# Mutations in a nanobody modelled against bacterial ApaG

The surface of ApaG that this nanobody covered was made of strands and an adjoining loop. The strands offered exposed backbone for hydrogen bonding and a mixture of hydrophobic and charged side chains, while the loop added a small hydrophobic patch. The target is a bacterial protein annotated as a Co2+/Mg2+ efflux protein, and the binder was a single antibody domain (VHH) of 124 residues. All structures and effects on binding described here were computed, and none was measured.

Target sequence: MSVKNNNISIKVISHFVKSRSSPENSIFLFSYDVKIKNNGDSEVQLLSRYWHIQDGDGNVEEVRGPGVIGLQPLIKPRMTFEYSSFCPLKTPLGIMSGSYQMKLKSEETFDAPIPAFSLHATEHID

Starting nanobody sequence: QVQLVESVGGLVQPGDSLRLSCAASGPTSSGRGLAWFRQVPGKEREFVSHIFDEGARIYADSVEGRFTISRDSAKRTVYLQMNTLAPEDTAAYYCAAVKPSPYFTVFTLKYVSWGQGTLVTVSS

The two are predicted to dock like this:
Amino acid sequence: MSVKNNNISIKVISHFVKSRSSPENSIFLFSYDVKIKNNGDSEVQLLSRYWHIQDGDGNVEEVRGPGVIGLQPLIKPRMTFEYSSFCPLKTPLGIMSGSYQMKLKSEETFDAPIPAFSLHATEHID
Amino acid sequence: QVQLVESVGGLVQPGDSLRLSCAASGPTSSGRGLAWFRQVPGKEREFVSHIFDEGARIYADSVEGRFTISRDSAKRTVYLQMNTLAPEDTAAYYCAAVKPSPYFTVFTLKYVSWGQGTLVTVSS
């Protein structure tokens, strides 16, 4: 099997959530909207997530867990699954990347990579 | 057992927008959300979109980027915002509810309750 995402397209858009952030307490909250499109010919099930999160000071946090937001969706060919979640940082800048572990009907699994995207507070205090 | 009532559809021009609503009443479906399907006469029902109580959404490729599903939990109502309508979107639109599931995830969505449908016509 190719190291590619098996025709799974992943797009992420992040937003700074100013109203739920507290820069004076080093709390910068971001939301991110994920779109997962199955361009393949076979259905896939999202089993687990992996996130690599680096803040503006270079600190790294890694998150692993089953599913996304309490779901392990089955994504059929020509369907897009969309969800949103949050990422708190201690800095106004950061980078997220990762992967989703997917399962085919054959029971084989593969990782669908999540392209790196930036987290950036539009207004922040140094 | 859950009862689903779609809003009135309509006749629109290509490129127009239309918003459908689906109000649910009766027994709660155990939180797996509601969906929209559509059917052109002589064809099988086609999945359009699903919204989970957790806020996740599924879209068929044919409507992704043009249609948006959303919900108002307090009113037990789901909406389908249909933008950039084309003649190919002409169909009867049905709201559907999933069989209750006690499990953390739902691997297969089995739709067991259906609205009566509402016609959307996009002139050619």

Residues are numbered sequentially along each chain, without an antibody numbering scheme. In the starting model, the binder's CDR2 lay along the target strand bearing Thr80, Phe81 and Glu82 and reached loop residues Ile69 and Leu71. The binder's framework met the target's Lys35, Lys37, Arg78 and Met79, and CDR3 touched its Gln45, Gly70 and Gln72. Each candidate was made from the best design so far and compared with it.

## Phenylalanine 104 to aspartate

The binder carrying phenylalanine 104 to aspartate was predicted to outperform the starting design. In CDR3, Phe104 had rested against the target's Gly70 and Gln72, whereas the aspartate made no lasting contact. The ring may have gained little from so polar a surface, although the contacts alone did not explain the improvement. The mutation was kept.

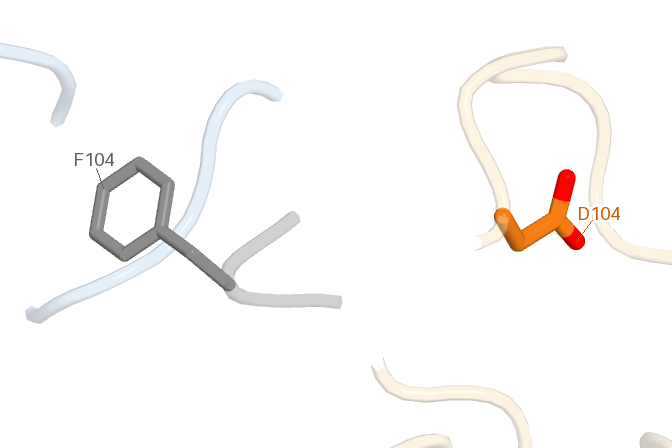
Phenylalanine 104 to aspartate, with the old binder laid onto the new pose and no target residue near enough to draw; close-ups show old side chains in gray, new ones in orange and target residues in blue. Each close-up shows one of several predicted models, with close polar atoms joined by dashes; only those that persist from model to model count as bonds in the text.

## Glutamate 54 to phenylalanine and phenylalanine 107 to isoleucine

On this prediction, glutamate 54 to phenylalanine with phenylalanine 107 to isoleucine would make binding far weaker. Glu54 in CDR2 had lain against the target's Ile69 and Leu71, and Phe107 in CDR3 against its Gln45 and Leu74. The candidate could not be placed reliably on the target, so the harm could not be traced to either mutation. Both were discarded.

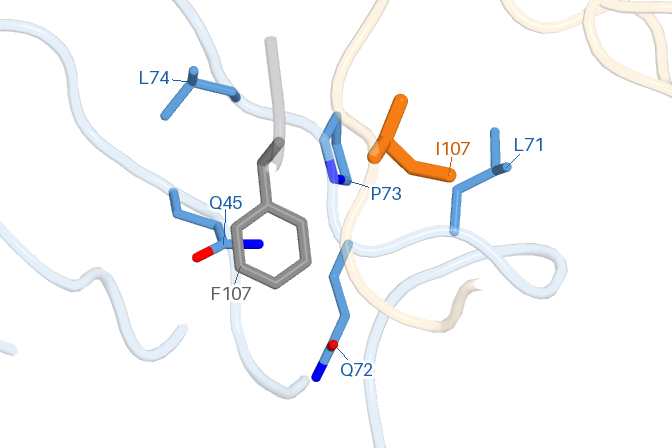
Phenylalanine 107 to isoleucine, with target residues including Gln45, Leu71 and Leu74.

## Isoleucine 58 to phenylalanine and tyrosine 59 to glutamate

The form with isoleucine 58 to phenylalanine and tyrosine 59 to glutamate performed far worse in the prediction than the best design so far. Within CDR2, Ile58 had touched the target's Met79, while Tyr59 had formed a backbone hydrogen bond with Thr80 and leaned on Glu82. No dependable complex emerged, and the pair was dropped. A ring at 58 may have crowded the strand, or a glutamate at 59 may have repelled the target's Glu82.

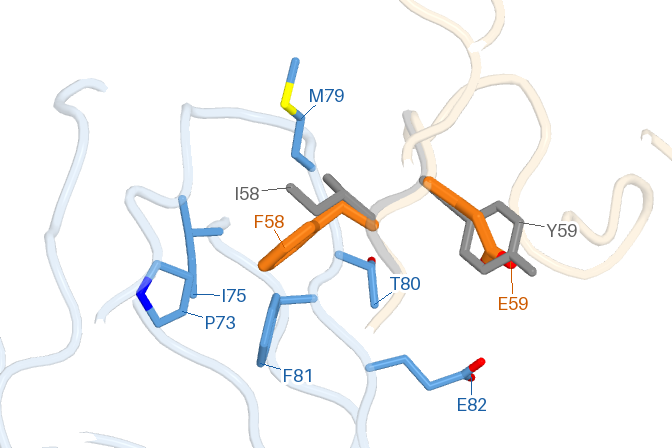
Isoleucine 58 to phenylalanine and tyrosine 59 to glutamate, laid onto the earlier pose beside target residues including Met79, Thr80, Phe81 and Glu82.

## Isoleucine 58 to histidine and threonine 108 to aspartate

Isoleucine 58 to histidine with threonine 108 to aspartate was expected to lower affinity greatly. The modelled pose became uncertain, and neither mutation was retained. Because Thr108 in CDR3 had made no stable contact, a polar ring replacing the isoleucine beside the target's Met79 was the more obvious suspect. An effect of the aspartate on the shape of CDR3 could not be excluded.

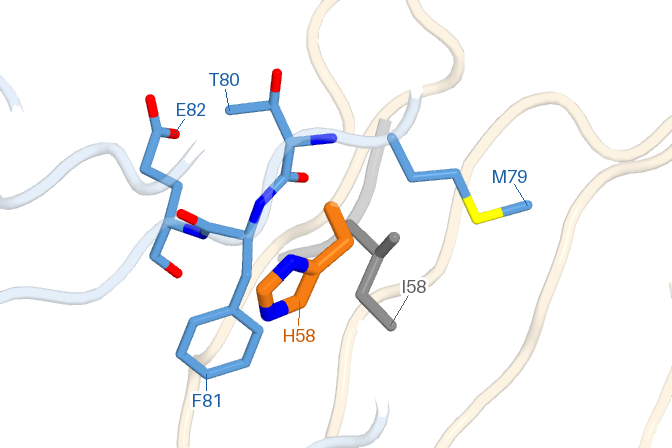
Isoleucine 58 to histidine, laid onto the earlier pose beside the target's Met79, Thr80, Phe81 and Glu82.

## Alanine 56 to lysine

The candidate carrying alanine 56 to lysine was predicted to fall far short of the best design so far. The methyl group of Ala56 in CDR2 had sat against the target's Phe81, and with lysine there no credible pose was found. A long, charged side chain probably lacked both room and water in this hydrophobic spot. Alanine stayed.

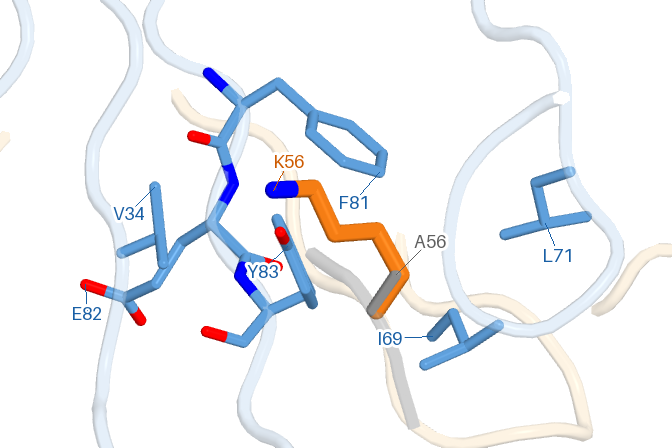
Alanine 56 to lysine, laid onto the earlier pose among target residues including Ile69, Leu71, Phe81 and Tyr83.

## Phenylalanine 52 to isoleucine

According to the model, phenylalanine 52 to isoleucine would weaken binding severely. Phe52 in CDR2 had packed against the target's Leu71, and the mutant had no well-defined position on the target. Hydrophobicity alone therefore seemed insufficient: the shorter, branched isoleucine probably could not supply the reach or flat face of the ring. The mutation was rejected.

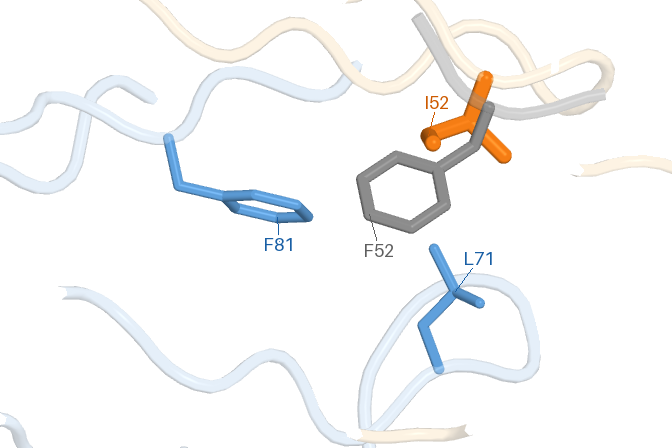
Phenylalanine 52 to isoleucine, with the target's Leu71 and Phe81.

## Isoleucine 58 to leucine

Against the target, the isoleucine 58 to leucine form was computed to perform better than the best design so far. Isoleucine had contacted the target's Met79, whereas leucine contacted Phe81. These isomers differ in where they branch, so moving the branch away from the backbone may have improved the fit to the aromatic ring without adding bulk or polarity. Leu58 was carried forward alongside Asp104.

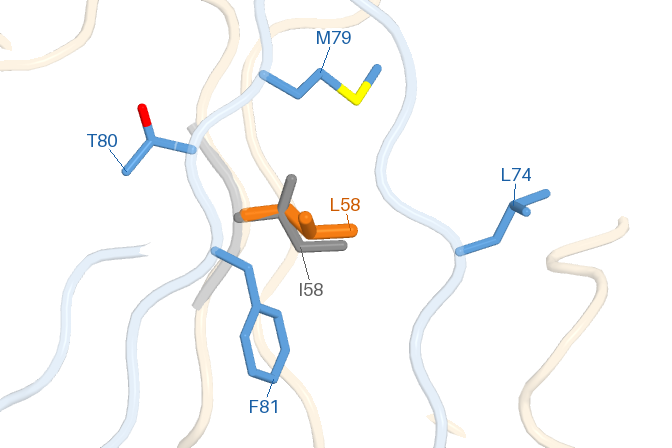
Isoleucine 58 to leucine, with target residues including Met79 and Phe81.

## Proline 100 to arginine

Proline 100 to arginine was expected to leave affinity about intact. Neither side chain at this CDR3 position engaged the target consistently. Elsewhere, the binder's Leu58 gained a contact with the target's Met79, without evident benefit. The design kept its proline.

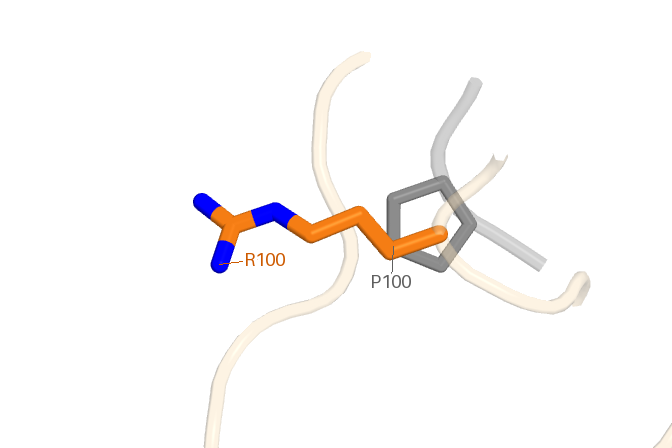
Proline 100 to arginine, with no target residue close enough to be drawn.

## Tyrosine 103 to serine and valine 106 to threonine

With tyrosine 103 to serine and valine 106 to threonine, the binder was predicted to surpass the best design so far. Position 103 had no persistent contact before or after. Val106 had touched the target's Leu71 and Gln72, and threonine gave up that packing. Smaller or more polar side chains may have suited this stretch of CDR3, but the contacts offered no explanation, and neither mutation could be credited alone. Both were adopted.

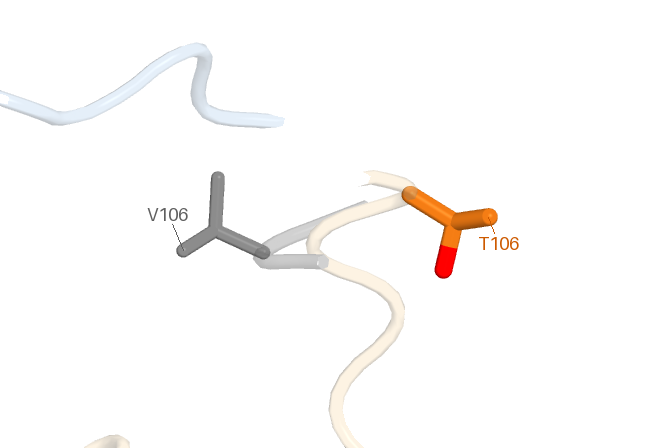
Valine 106 to threonine, with the old binder laid onto the new pose and no target residue within drawing distance.

## Glutamate 54 to leucine

On this prediction, glutamate 54 to leucine would make binding weaker. Glutamate had packed against the target's Ile69 and Leu71, while leucine only grazed Ile69. Hydrophobic neighbours thus did not guarantee a gain from a hydrophobic residue. Glutamate's flexible stem may have fitted along the loop while leaving its charged tip in water, and it was retained.

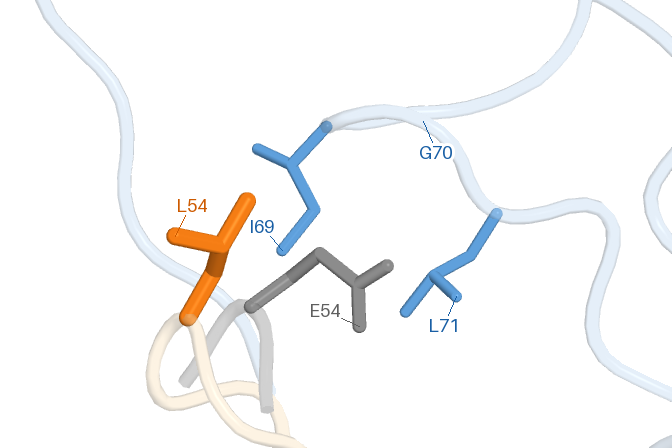
Glutamate 54 to leucine, with the target's Ile69, Gly70 and Leu71.

## Phenylalanine 107 to arginine

The phenylalanine 107 to arginine form performed on a par with the best design so far in the model. Phe107 by then lay against the target's Leu71 and Gln72. Arginine instead packed against and hydrogen-bonded to Gln45, but also came close to the target's positively charged Lys103. The new bond may have been offset by repulsion and lost packing. Phenylalanine remained.

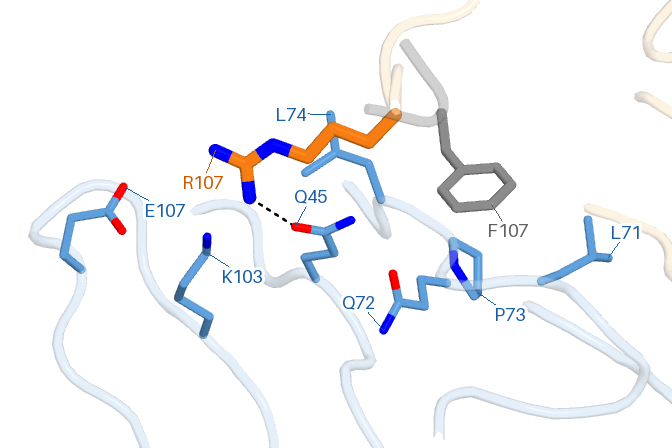
Phenylalanine 107 to arginine, with target residues including Gln45, Leu71, Gln72 and Lys103.

## Threonine 105 to valine

Threonine 105 to valine was expected to leave affinity essentially unchanged. It exchanged a hydroxyl for a methyl group at a CDR3 position where neither residue held a contact with the target, which probably explained the indifference. It was not taken forward.

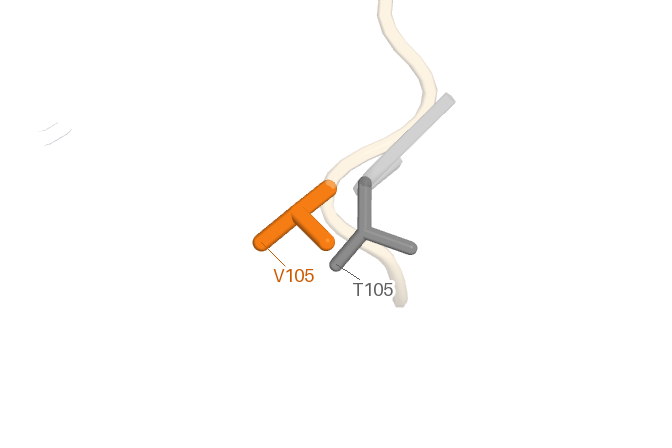
Threonine 105 to valine, with no target residue near enough to appear.

## Glutamate 54 to leucine and arginine 57 to lysine

The binder carrying glutamate 54 to leucine and arginine 57 to lysine was predicted to underperform the best design so far. Leu54 again lost the target's Leu71 and scarcely reached Ile69, while Lys57 in CDR2 preserved arginine's backbone hydrogen bond with the target's Glu82. Since the leucine had been unfavourable alone, it was the likelier cause. The candidate was set aside.

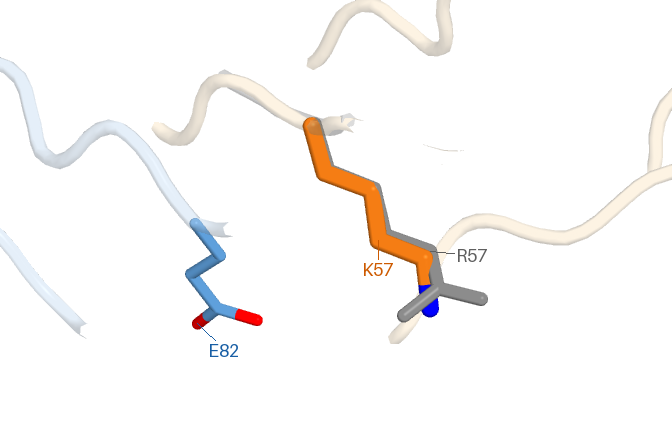
Arginine 57 to lysine, with the target's Glu82.

## Arginine 57 to alanine

By the model's account, arginine 57 to alanine would make binding little different. The hydrogen bond to the target's Glu82 survived, as it ran between backbones, and the binder's Ala56 gained a contact with the target's Tyr83. Position 57 therefore appeared to contribute through its main chain, with no need for a positive charge. The mutation was not adopted.

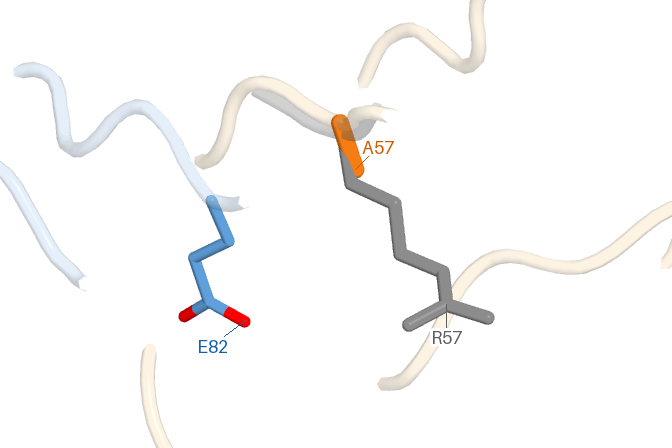
Arginine 57 to alanine, with the target's Glu82.

## Glutamate 54 to tyrosine

The glutamate 54 to tyrosine form was computed to bind far worse than the best design so far. Like leucine, tyrosine lost the target's Leu71 and only brushed Ile69. Nearby, the binder's Ala56 gained contact with the target's Tyr83, and packing against the target's Glu82 passed from Tyr59 to Arg57. These shifts suggested that the bulky ring had disturbed the seating of CDR2. Glu54 stayed.

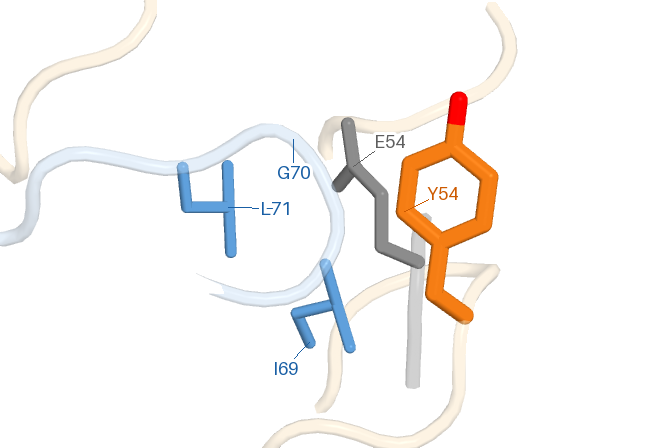
Glutamate 54 to tyrosine, with the target's Ile69, Gly70 and Leu71.

## Arginine 57 to valine and leucine 58 to asparagine

Arginine 57 to valine with leucine 58 to asparagine was expected to reduce affinity sharply. Arg57 had bonded to the backbone of the target's Glu82 and Leu58 had lain against Phe81, but the candidate yielded no trustworthy pose and was discarded. Given that position 57 tolerated alanine, a polar amide facing Phe81 was the more plausible cause, though the branched valine might also have contributed.

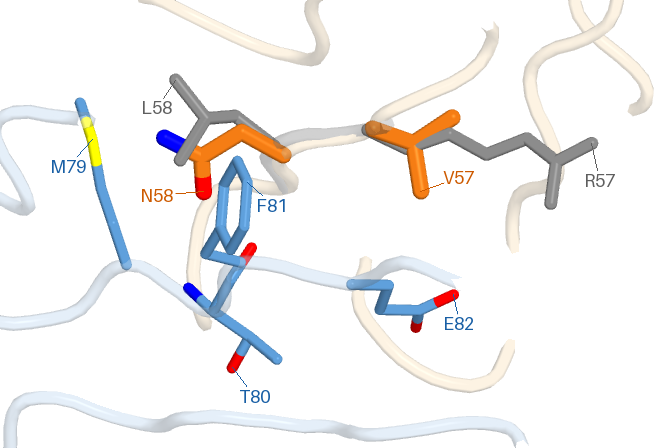
Leucine 58 to asparagine and arginine 57 to valine, laid onto the earlier pose beside the target's Met79, Thr80, Phe81 and Glu82.

## Arginine 57 to lysine and threonine 106 to aspartate

The candidate carrying arginine 57 to lysine and threonine 106 to aspartate was predicted to outperform the best design so far. Lys57 maintained the backbone bond with the target's Glu82, and Asp106, like the threonine before it, had no regular contact. The contacts left the gain unexplained, and neither mutation had been tested alone. Both were kept.

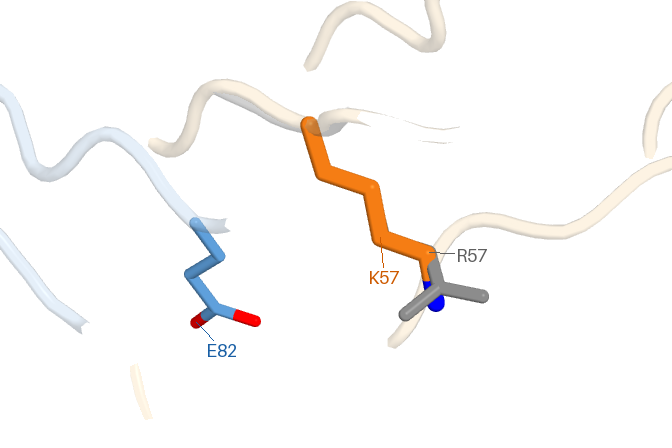
Arginine 57 to lysine, with the target's Glu82.

## The resulting design

That candidate was the best overall, with a confidently modelled interface and predicted binding far better than at the start. It differed from the starting nanobody by Lys57, Leu58, Ser103, Asp104 and Asp106.

Final sequence: QVQLVESVGGLVQPGDSLRLSCAASGPTSSGRGLAWFRQVPGKEREFVSHIFDEGAKLYADSVEGRFTISRDSAKRTVYLQMNTLAPEDTAAYYCAAVKPSPSDTDFTLKYVSWGQGTLVTVSS

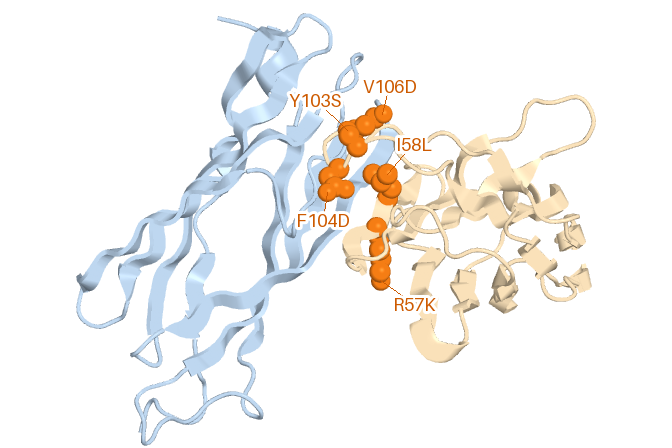
The final complex, with the target in pale blue, the binder in pale orange and side chains that differ from the start as orange spheres.

## What the target wants from a binder

The predictions favoured an interface carried by CDR2. Against the target's Ile69, Leu71 and Phe81, they preferred an aromatic ring at binder position 52, glutamate at 54, a small residue at 56 and leucine at 58. Positions 57 and 59 paired with the backbone of the target's Glu82 and Thr80, with latitude in the side chain at 57. The framework contacts were never varied: in the final model the binder's Phe47 met the target's Met79, Asp61 bonded to the backbone of Arg78, and Glu64 formed a salt bridge with Lys35.

In CDR3, the predictions favoured small polar or acidic residues at 103, 104 and 106, even at the cost of contacts. Phe107 still lay against the target's Leu71 and Gln72, although arginine served about equally. The changes to avoid, on these predictions, were loss of the ring at 52, leucine or an aromatic residue at 54, and a long charged side chain at 56. Aromatic or polar residues at 58 and glutamate at 59 also looked unfavourable, but were seen only in combination with other mutations.